Side-chain swaps in a minibinder for a Campylobacter RelE/ParE protein

The surface this binder covers is formed mainly by two helices and a little of a neighbouring strand, with charged side chains lying beside aromatic and aliphatic ones. It belongs to the target, a Campylobacter plasmid stabilization system protein of the RelE/ParE family.

Target sequence: MQIIYNDKFNRRTDEIISFIWQDSPARALKFYDDLLETIERVAYMPRKHRKSTTANDERIRDLIFKKYVIPFLIDEENDTIEILSIYGRNLP

The binder has 89 residues and faces this surface with its second and third helices and the loop between them.

Starting sequence: MMEKLERFLAELEKKVAGSPEGRELYILFRNYMTIAVMGYERGRTGSPAFEMVKERSRVLLRETSEEVPEVGVAAELSPDGKEVLKILN

Computed backbone of the complex, before any changes:
């Protein structure tokens, strides 16, 4: 399945990267590597992830990565997974 | 390559100094471009993460240039800029 990144996900990731970058650019690179690797694994078994409790669409699942929640939409008609956003339960 | 990036970034920082919105975009570009140069120097081409870092860098340079046109001019004319931006190809 092809992965599409929504602009909201990109913008929020920019903020997270900027926050980690202040600590270390090397840590920001590692975070980004791990994040994208985890997202790419979703294409294998997208329905193994829990259903979103905030959406009215059962095609939307939540990927948990570290302390972040990443909602994504499974679109089987177009053979795509759209990464909708990223947010932290305890992050600024 | 990192020294060239630092000089190029210093050029761009001067151009955005009078634009709060331009400076915010410049900072994001700086972050991603620094990551891209680090990845390039470590031989990390072709990975999905490296491709995404390149894409974010391209987008943020474009957006910074739209906000502050002098940034786009500097990127086209700077010898250091031309060299480091080839990493994004």
């Amino acid at each position: 399945m092809q992965i599409i990144y929504n602009d909201k996900f990109n913008r929020r990731t920019d903020e997270i990267i900027s926050f980690i970058w202040q600590d270390s650019p090397a840590r920001a690179l590692k975070f980004y590597d791990d994040l994208l690797e985890t997202i790419e694994r979703v294409a294998y078994m997208p329905r193994k992830h829990r259903k979103s409790t905030t959406a009215n669409d059962e095609r939307i699942r939540d990927l948990i990565f570290k302390k972040y929640v990443i909602p994504f939409l499974i679109d089987e008609e177009n053979d795509t997974i759209e990464i909708l956003s990223i947010y932290g339960r305890n992050l600024p | 390559m990192m020294e060239k990036l630092e000089r190029f970034l210093a050029e761009l920082e001067k151009k955005v100094a009078g634009s709060p919105e331009g400076r915010e975009l410049y900072i994001l570009f700086r972050n991603y471009m620094t990551i891209a140069v680090m990845g390039y120097e470590r031989g990390r081409t072709g990975s999905p993460a490296f491709e995404m870092v390149k894409e974010r860098s391209r987008v943020l340079l474009r957006e910074t240039s739209e906000e502050v046109p002098e940034v786009g001019v500097a990127a086209e004319l700077s010898p250091d800029g031309k060299e480091v931006l080839k990493i994004l190809n």

Every structure and binding outcome here is computed, and none is measured. Each step makes a swap in the working design, meaning the best design so far, and is judged against it.

1. How does M52T affect binding to the target? Result: unfavourably; predicted binding suffers. Binder M52, on helix 3, rests against target Y5, Y32 and L36. With threonine, the binder cannot be placed confidently on the target. The short, polar side chain probably cannot fill this hydrophobic patch, and methionine stays.

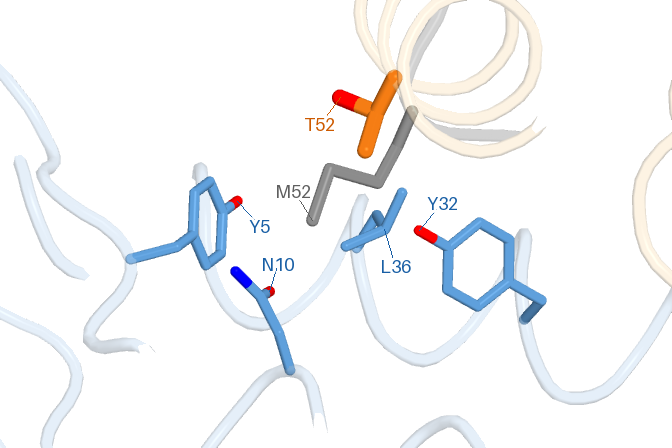
M52T is shown with the old side chain in gray, the new one in orange, and target Y5, N10, Y32 and L36 in blue. Each close-up shows one of several predicted models, with close polar atoms joined by dashes; the text follows the consensus of the predictions, so the two can differ.

2. Does R56H make the binder less effective? Result: yes, far less effective in the prediction. Binder R56, on helix 3, lies against target N10 and forms a salt bridge with target D14. Histidine is shorter and mostly uncharged, so it probably loses that pairing, though the modelled complex is too uncertain to show this.

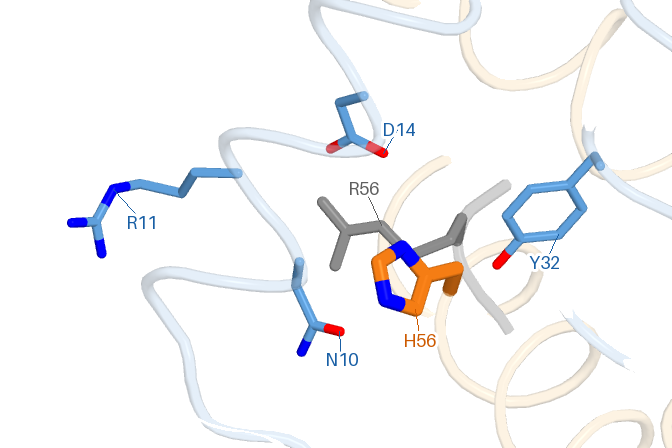
R56H is shown with target N10, R11, D14 and Y32.

3. Is binding better after R56N, or not? Result: not; it is predicted to be far worse. Asparagine can form hydrogen bonds, but has neither arginine's reach nor a positive charge to offer target D14. No reliable binding arrangement emerges, and arginine stays.

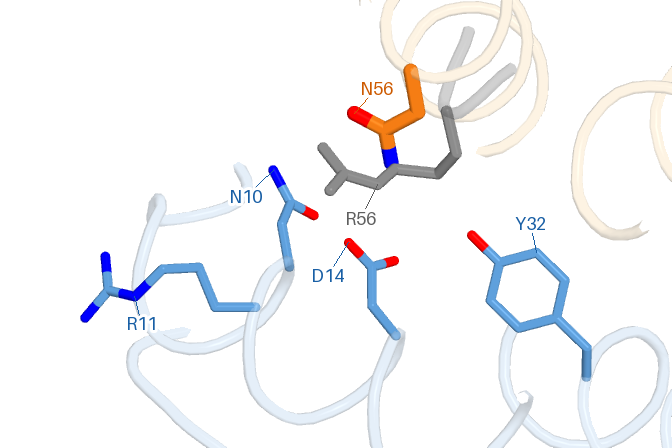
R56N appears beside target N10, R11, D14 and Y32.

4. Does N31Y disrupt association with the target? Result: yes, modelled association is severely disrupted. Binder N31, on helix 2, hydrogen-bonds to target S18 and leans on target W21. The variant has no dependable placement, but a plausible reading is that a bulky ring fits poorly where a small polar amide sits.

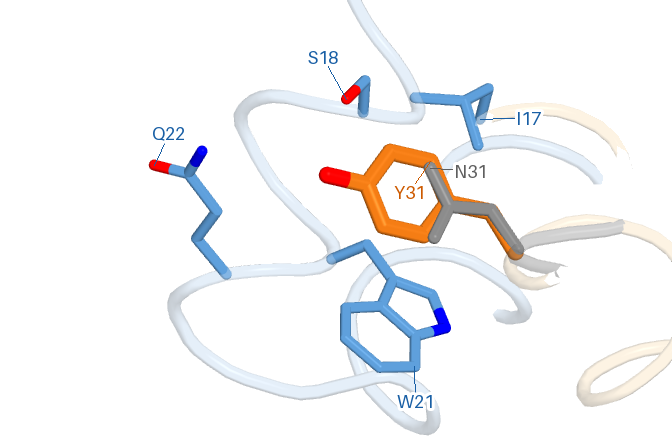
N31Y is laid onto the earlier design's pose, near target I17, S18, W21 and Q22.

5. What does R56T do to binding? Result: predicted binding suffers. Threonine is short and neutral, so it presumably cannot replace the salt bridge to target D14. Its own contacts are uncertain, and the swap is dropped.

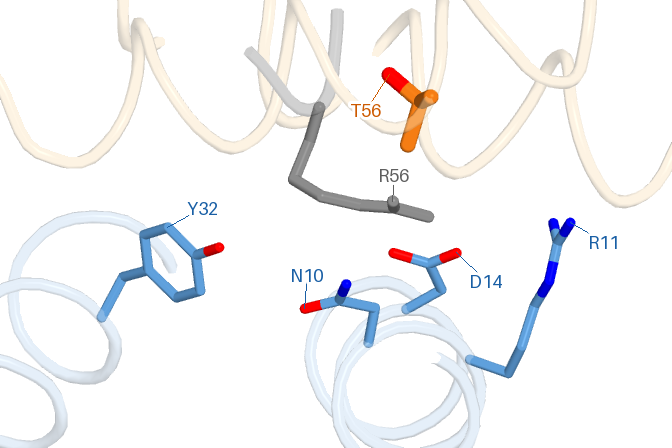
R56T is overlaid on the earlier design's pose, with target N10, R11, D14 and Y32.

6. Does I27V render the binder less effective? Result: no, it is predicted to be about equally effective. Binder I27, on helix 2, only grazes target S18, and valine does the same. Trimming so peripheral a side chain seems to matter little, and the working design keeps isoleucine.

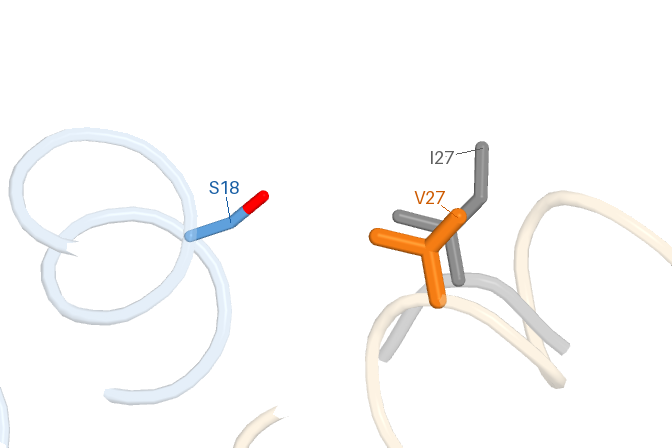
I27V is shown beside target S18.

7. Is binding better after R56I? Result: no, it is computed to be worse. Isoleucine offers hydrocarbon where arginine offers a charge to target D14, and the complex is again poorly defined. Hydrophobic bulk appears to be no substitute for that pairing.

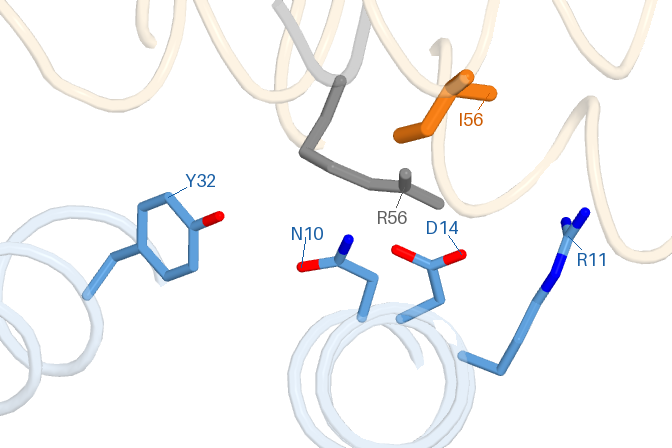
R56I is placed on the earlier design's pose, beside target N10, R11, D14 and Y32.

8. Does L28F disrupt the association? Result: no, predicted association is promoted. Binder L28, on helix 2, touches target D14, while phenylalanine keeps that contact and extends to target E15 and S18. The broad ring probably covers more of the helix surface, since even polar residues offer carbon atoms to rest against. L28F joins the working design.

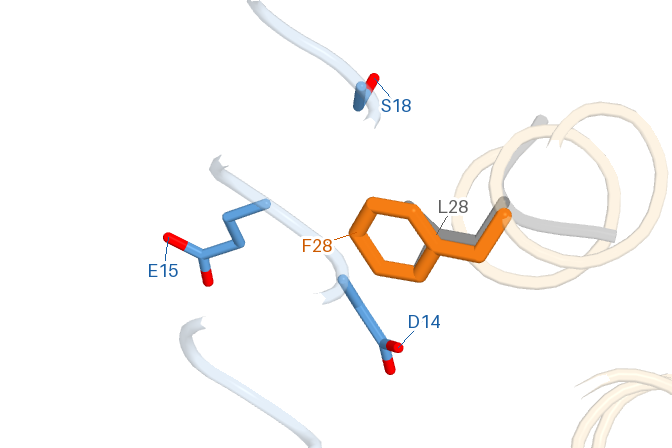
L28F is shown with target D14, E15 and S18.

9. With F28 in place, what is the effect of R56H? Result: very unfavourable; modelled binding suffers greatly. Binder R56 still meets target N10 and pairs with D14, although it also lies near the positive target R11. Histidine gives no trustworthy complex, which suggests that the salt bridge outweighs any relief from that repulsion.

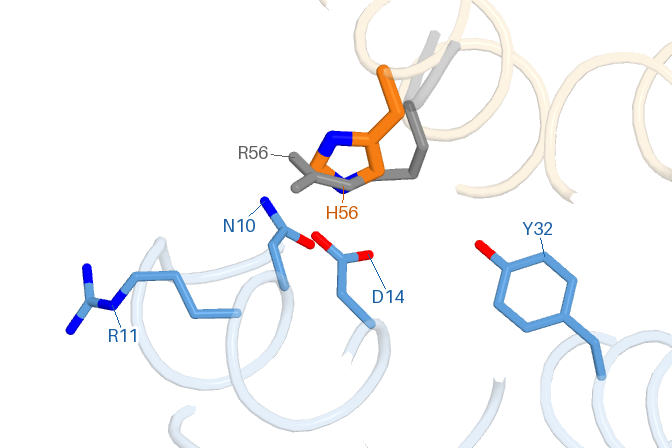
R56H appears among target N10, R11, D14 and Y32.

10. Does E63A make the binder less effective? Result: yes, it is predicted to bind less well. Binder E63, on helix 3, forms a salt bridge with target R11, whereas alanine makes no lasting contact with the target. The lost charge pair is the likely cost, and glutamate stays.

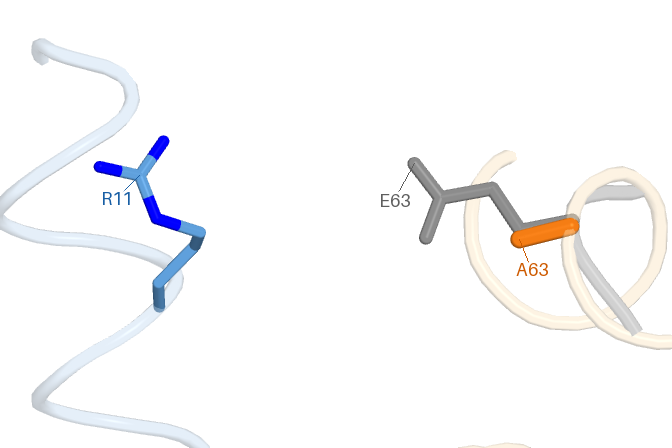
E63A is shown beside target R11.

11. Is binding better after R56N in the F28 design, or not? Result: not; the prediction is far worse. Arginine's contacts with target N10 and D14 give way to an uncertain placement. Loss of the salt bridge fits all these swaps at binder position 56, though the contacts do not explain why asparagine and histidine fare worse than threonine and isoleucine.

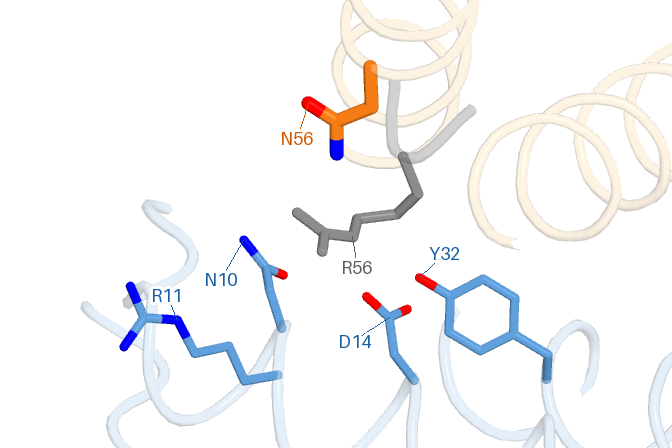
R56N is drawn with target N10, R11, D14 and Y32.

12. Does T34I disrupt association with the target? Result: no, computed association is essentially unaffected. Binder T34, on helix 2, sits against target W21, as does isoleucine. Either branched side chain seems adequate beside the tryptophan ring, and threonine is retained.

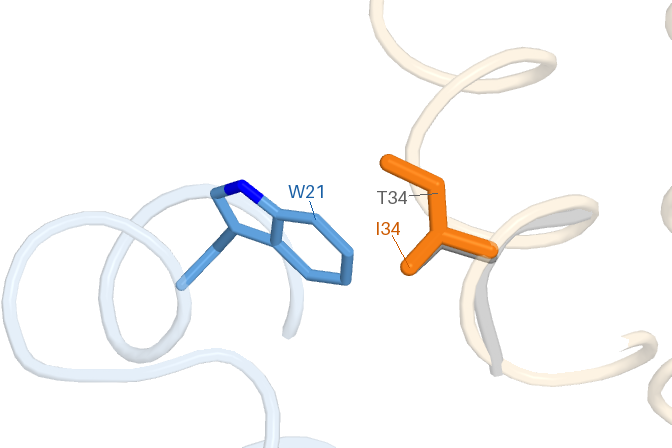
T34I is shown next to target W21.

13. How does G39L affect binding? Result: very favourably; predicted binding improves greatly. Binder G39, on helix 2, has no side chain and no consistent contact with the target. Leucine reaches target L29, probably filling vacant space with a hydrophobic contact, and it may also steady the helix better than flexible glycine. The working design now carries L28F/G39L.

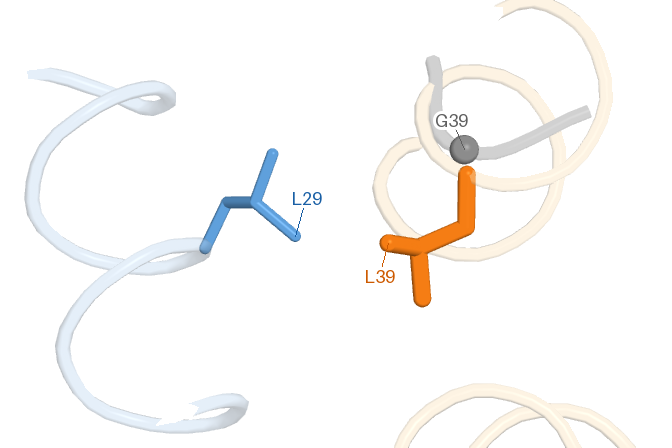
G39L is shown with target L29.

14. Does F28L render the binder less effective? Result: yes, less effective in the model. Returning to leucine keeps the contact with target D14 but gives up target E15 and S18. Elsewhere, binder Y32, I35 and M38 gain contacts with target I17, A28 and P25, respectively, apparently without making up the loss. Phenylalanine stays, favoured both with and without L39.

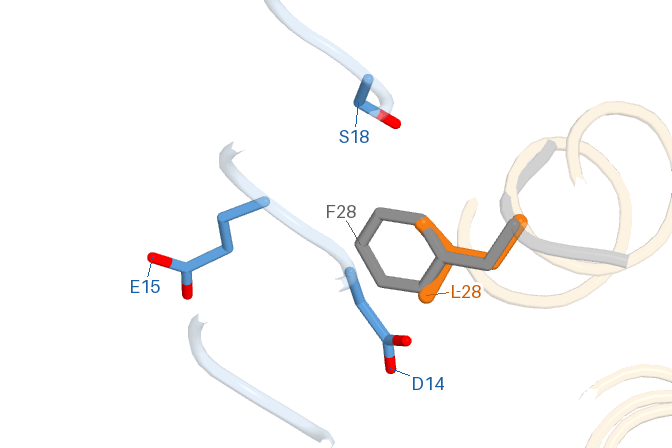
F28L appears beside target D14, E15 and S18.

15. Is binding better after V53A, or not? Result: better, yes, as modelled. Binder V53, on helix 3, presses against target Y32, which alanine only brushes. However, binder I35 and A49 now meet that same tyrosine, so the smaller side chain may let its neighbours settle around the ring. The working design becomes L28F/G39L/V53A.

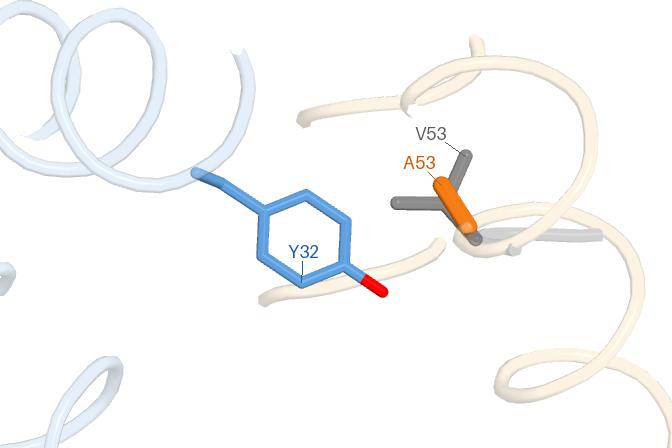
V53A is shown beside target Y32.

16. Does N31L disrupt the association? Result: yes, predicted association is disrupted. In this working design, binder N31 rests on target W21 without the earlier hydrogen bond to S18. Leucine touches target I17, S18 and W21, and binder M38 also gains contact with W21, so the contacts do not explain the decline. As with N31Y, the site may prefer a small polar residue, and asparagine stays.

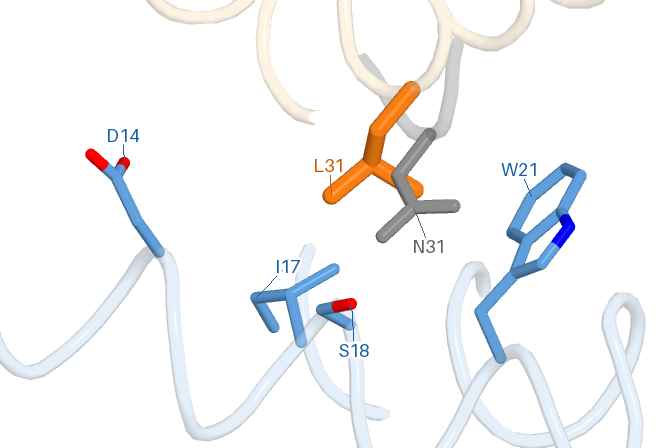
N31L is drawn with target D14, I17, S18 and W21.

17. What is the effect of R44L on binding? Result: neutral; predicted binding is about the same. Binder R44, in the loop, forms a salt bridge with target D33, while leucine finds no stable partner on the target. This bridge seems to contribute little, perhaps because water competes for charges on a loop. Arginine is kept.

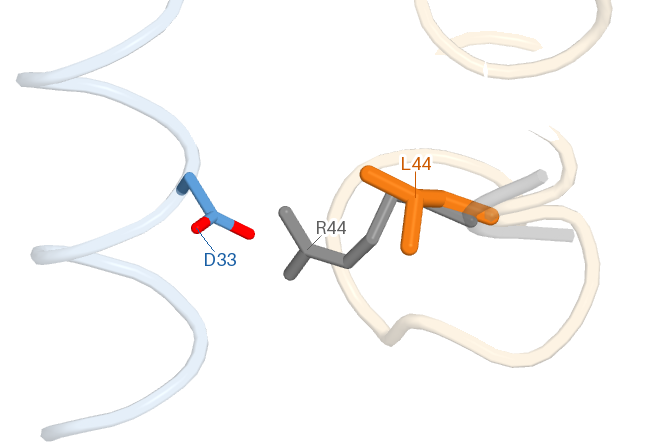
R44L is shown near target D33.

18. Does M52L make the binder less effective? Result: no, it is computed to be about equally effective. Like methionine, leucine nestles against target Y5, Y32 and L36, and binder R44 gains a salt bridge to target E37. Taken with M52T, this suggests that the position needs a sizeable hydrophobic side chain. The working design is unchanged.

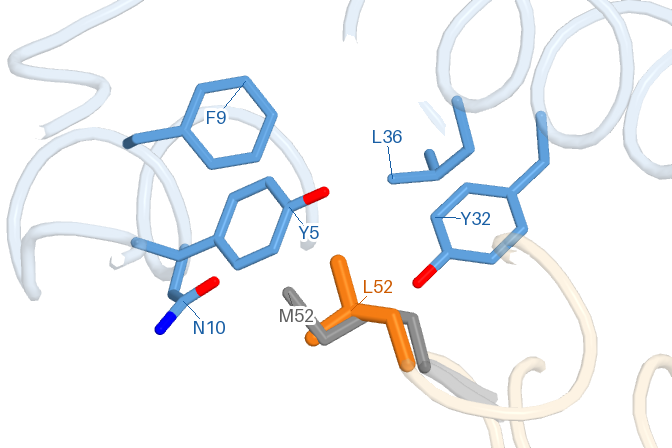
M52L appears among target Y5, F9, N10, Y32 and L36.

The best design overall carries L28F/G39L/V53A. It is predicted to bind far better than the start, and its interface is modelled with confidence.

Final sequence: MMEKLERFLAELEKKVAGSPEGRELYIFFRNYMTIAVMLYERGRTGSPAFEMAKERSRVLLRETSEEVPEVGVAAELSPDGKEVLKILN

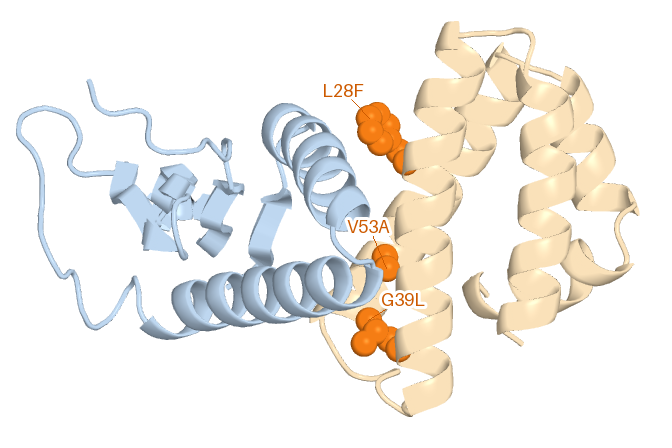
The whole final complex is shown with the target in pale blue, the binder in pale orange, and the L28F/G39L/V53A side chains as orange spheres.

What does this target want from a binder? On binder helix 2, the predictions favour an aromatic ring at position 28, across target D14, E15 and S18, and especially leucine at 39, against target L29. A small polar asparagine is preferred at 31, beside target W21. Binder Y32 hydrogen-bonds to target D14, and binder I35 lies against target W21, L29 and Y32, though no swap tests either position.

On binder helix 3, the predictions favour arginine at 56 and glutamate at 63, pairing with target D14 and R11, respectively. They also favour methionine or leucine at 52 for the hydrophobic patch around target Y32, with a small alanine next door at 53. Binder positions 27, 34 and 44 tolerate the swaps tried. For predicted binding, the things to avoid are a neutral residue at 56 or 63, a short polar one at 52, a bulkier and more hydrophobic one at 31, and a return to leucine at 28, glycine at 39 or valine at 53.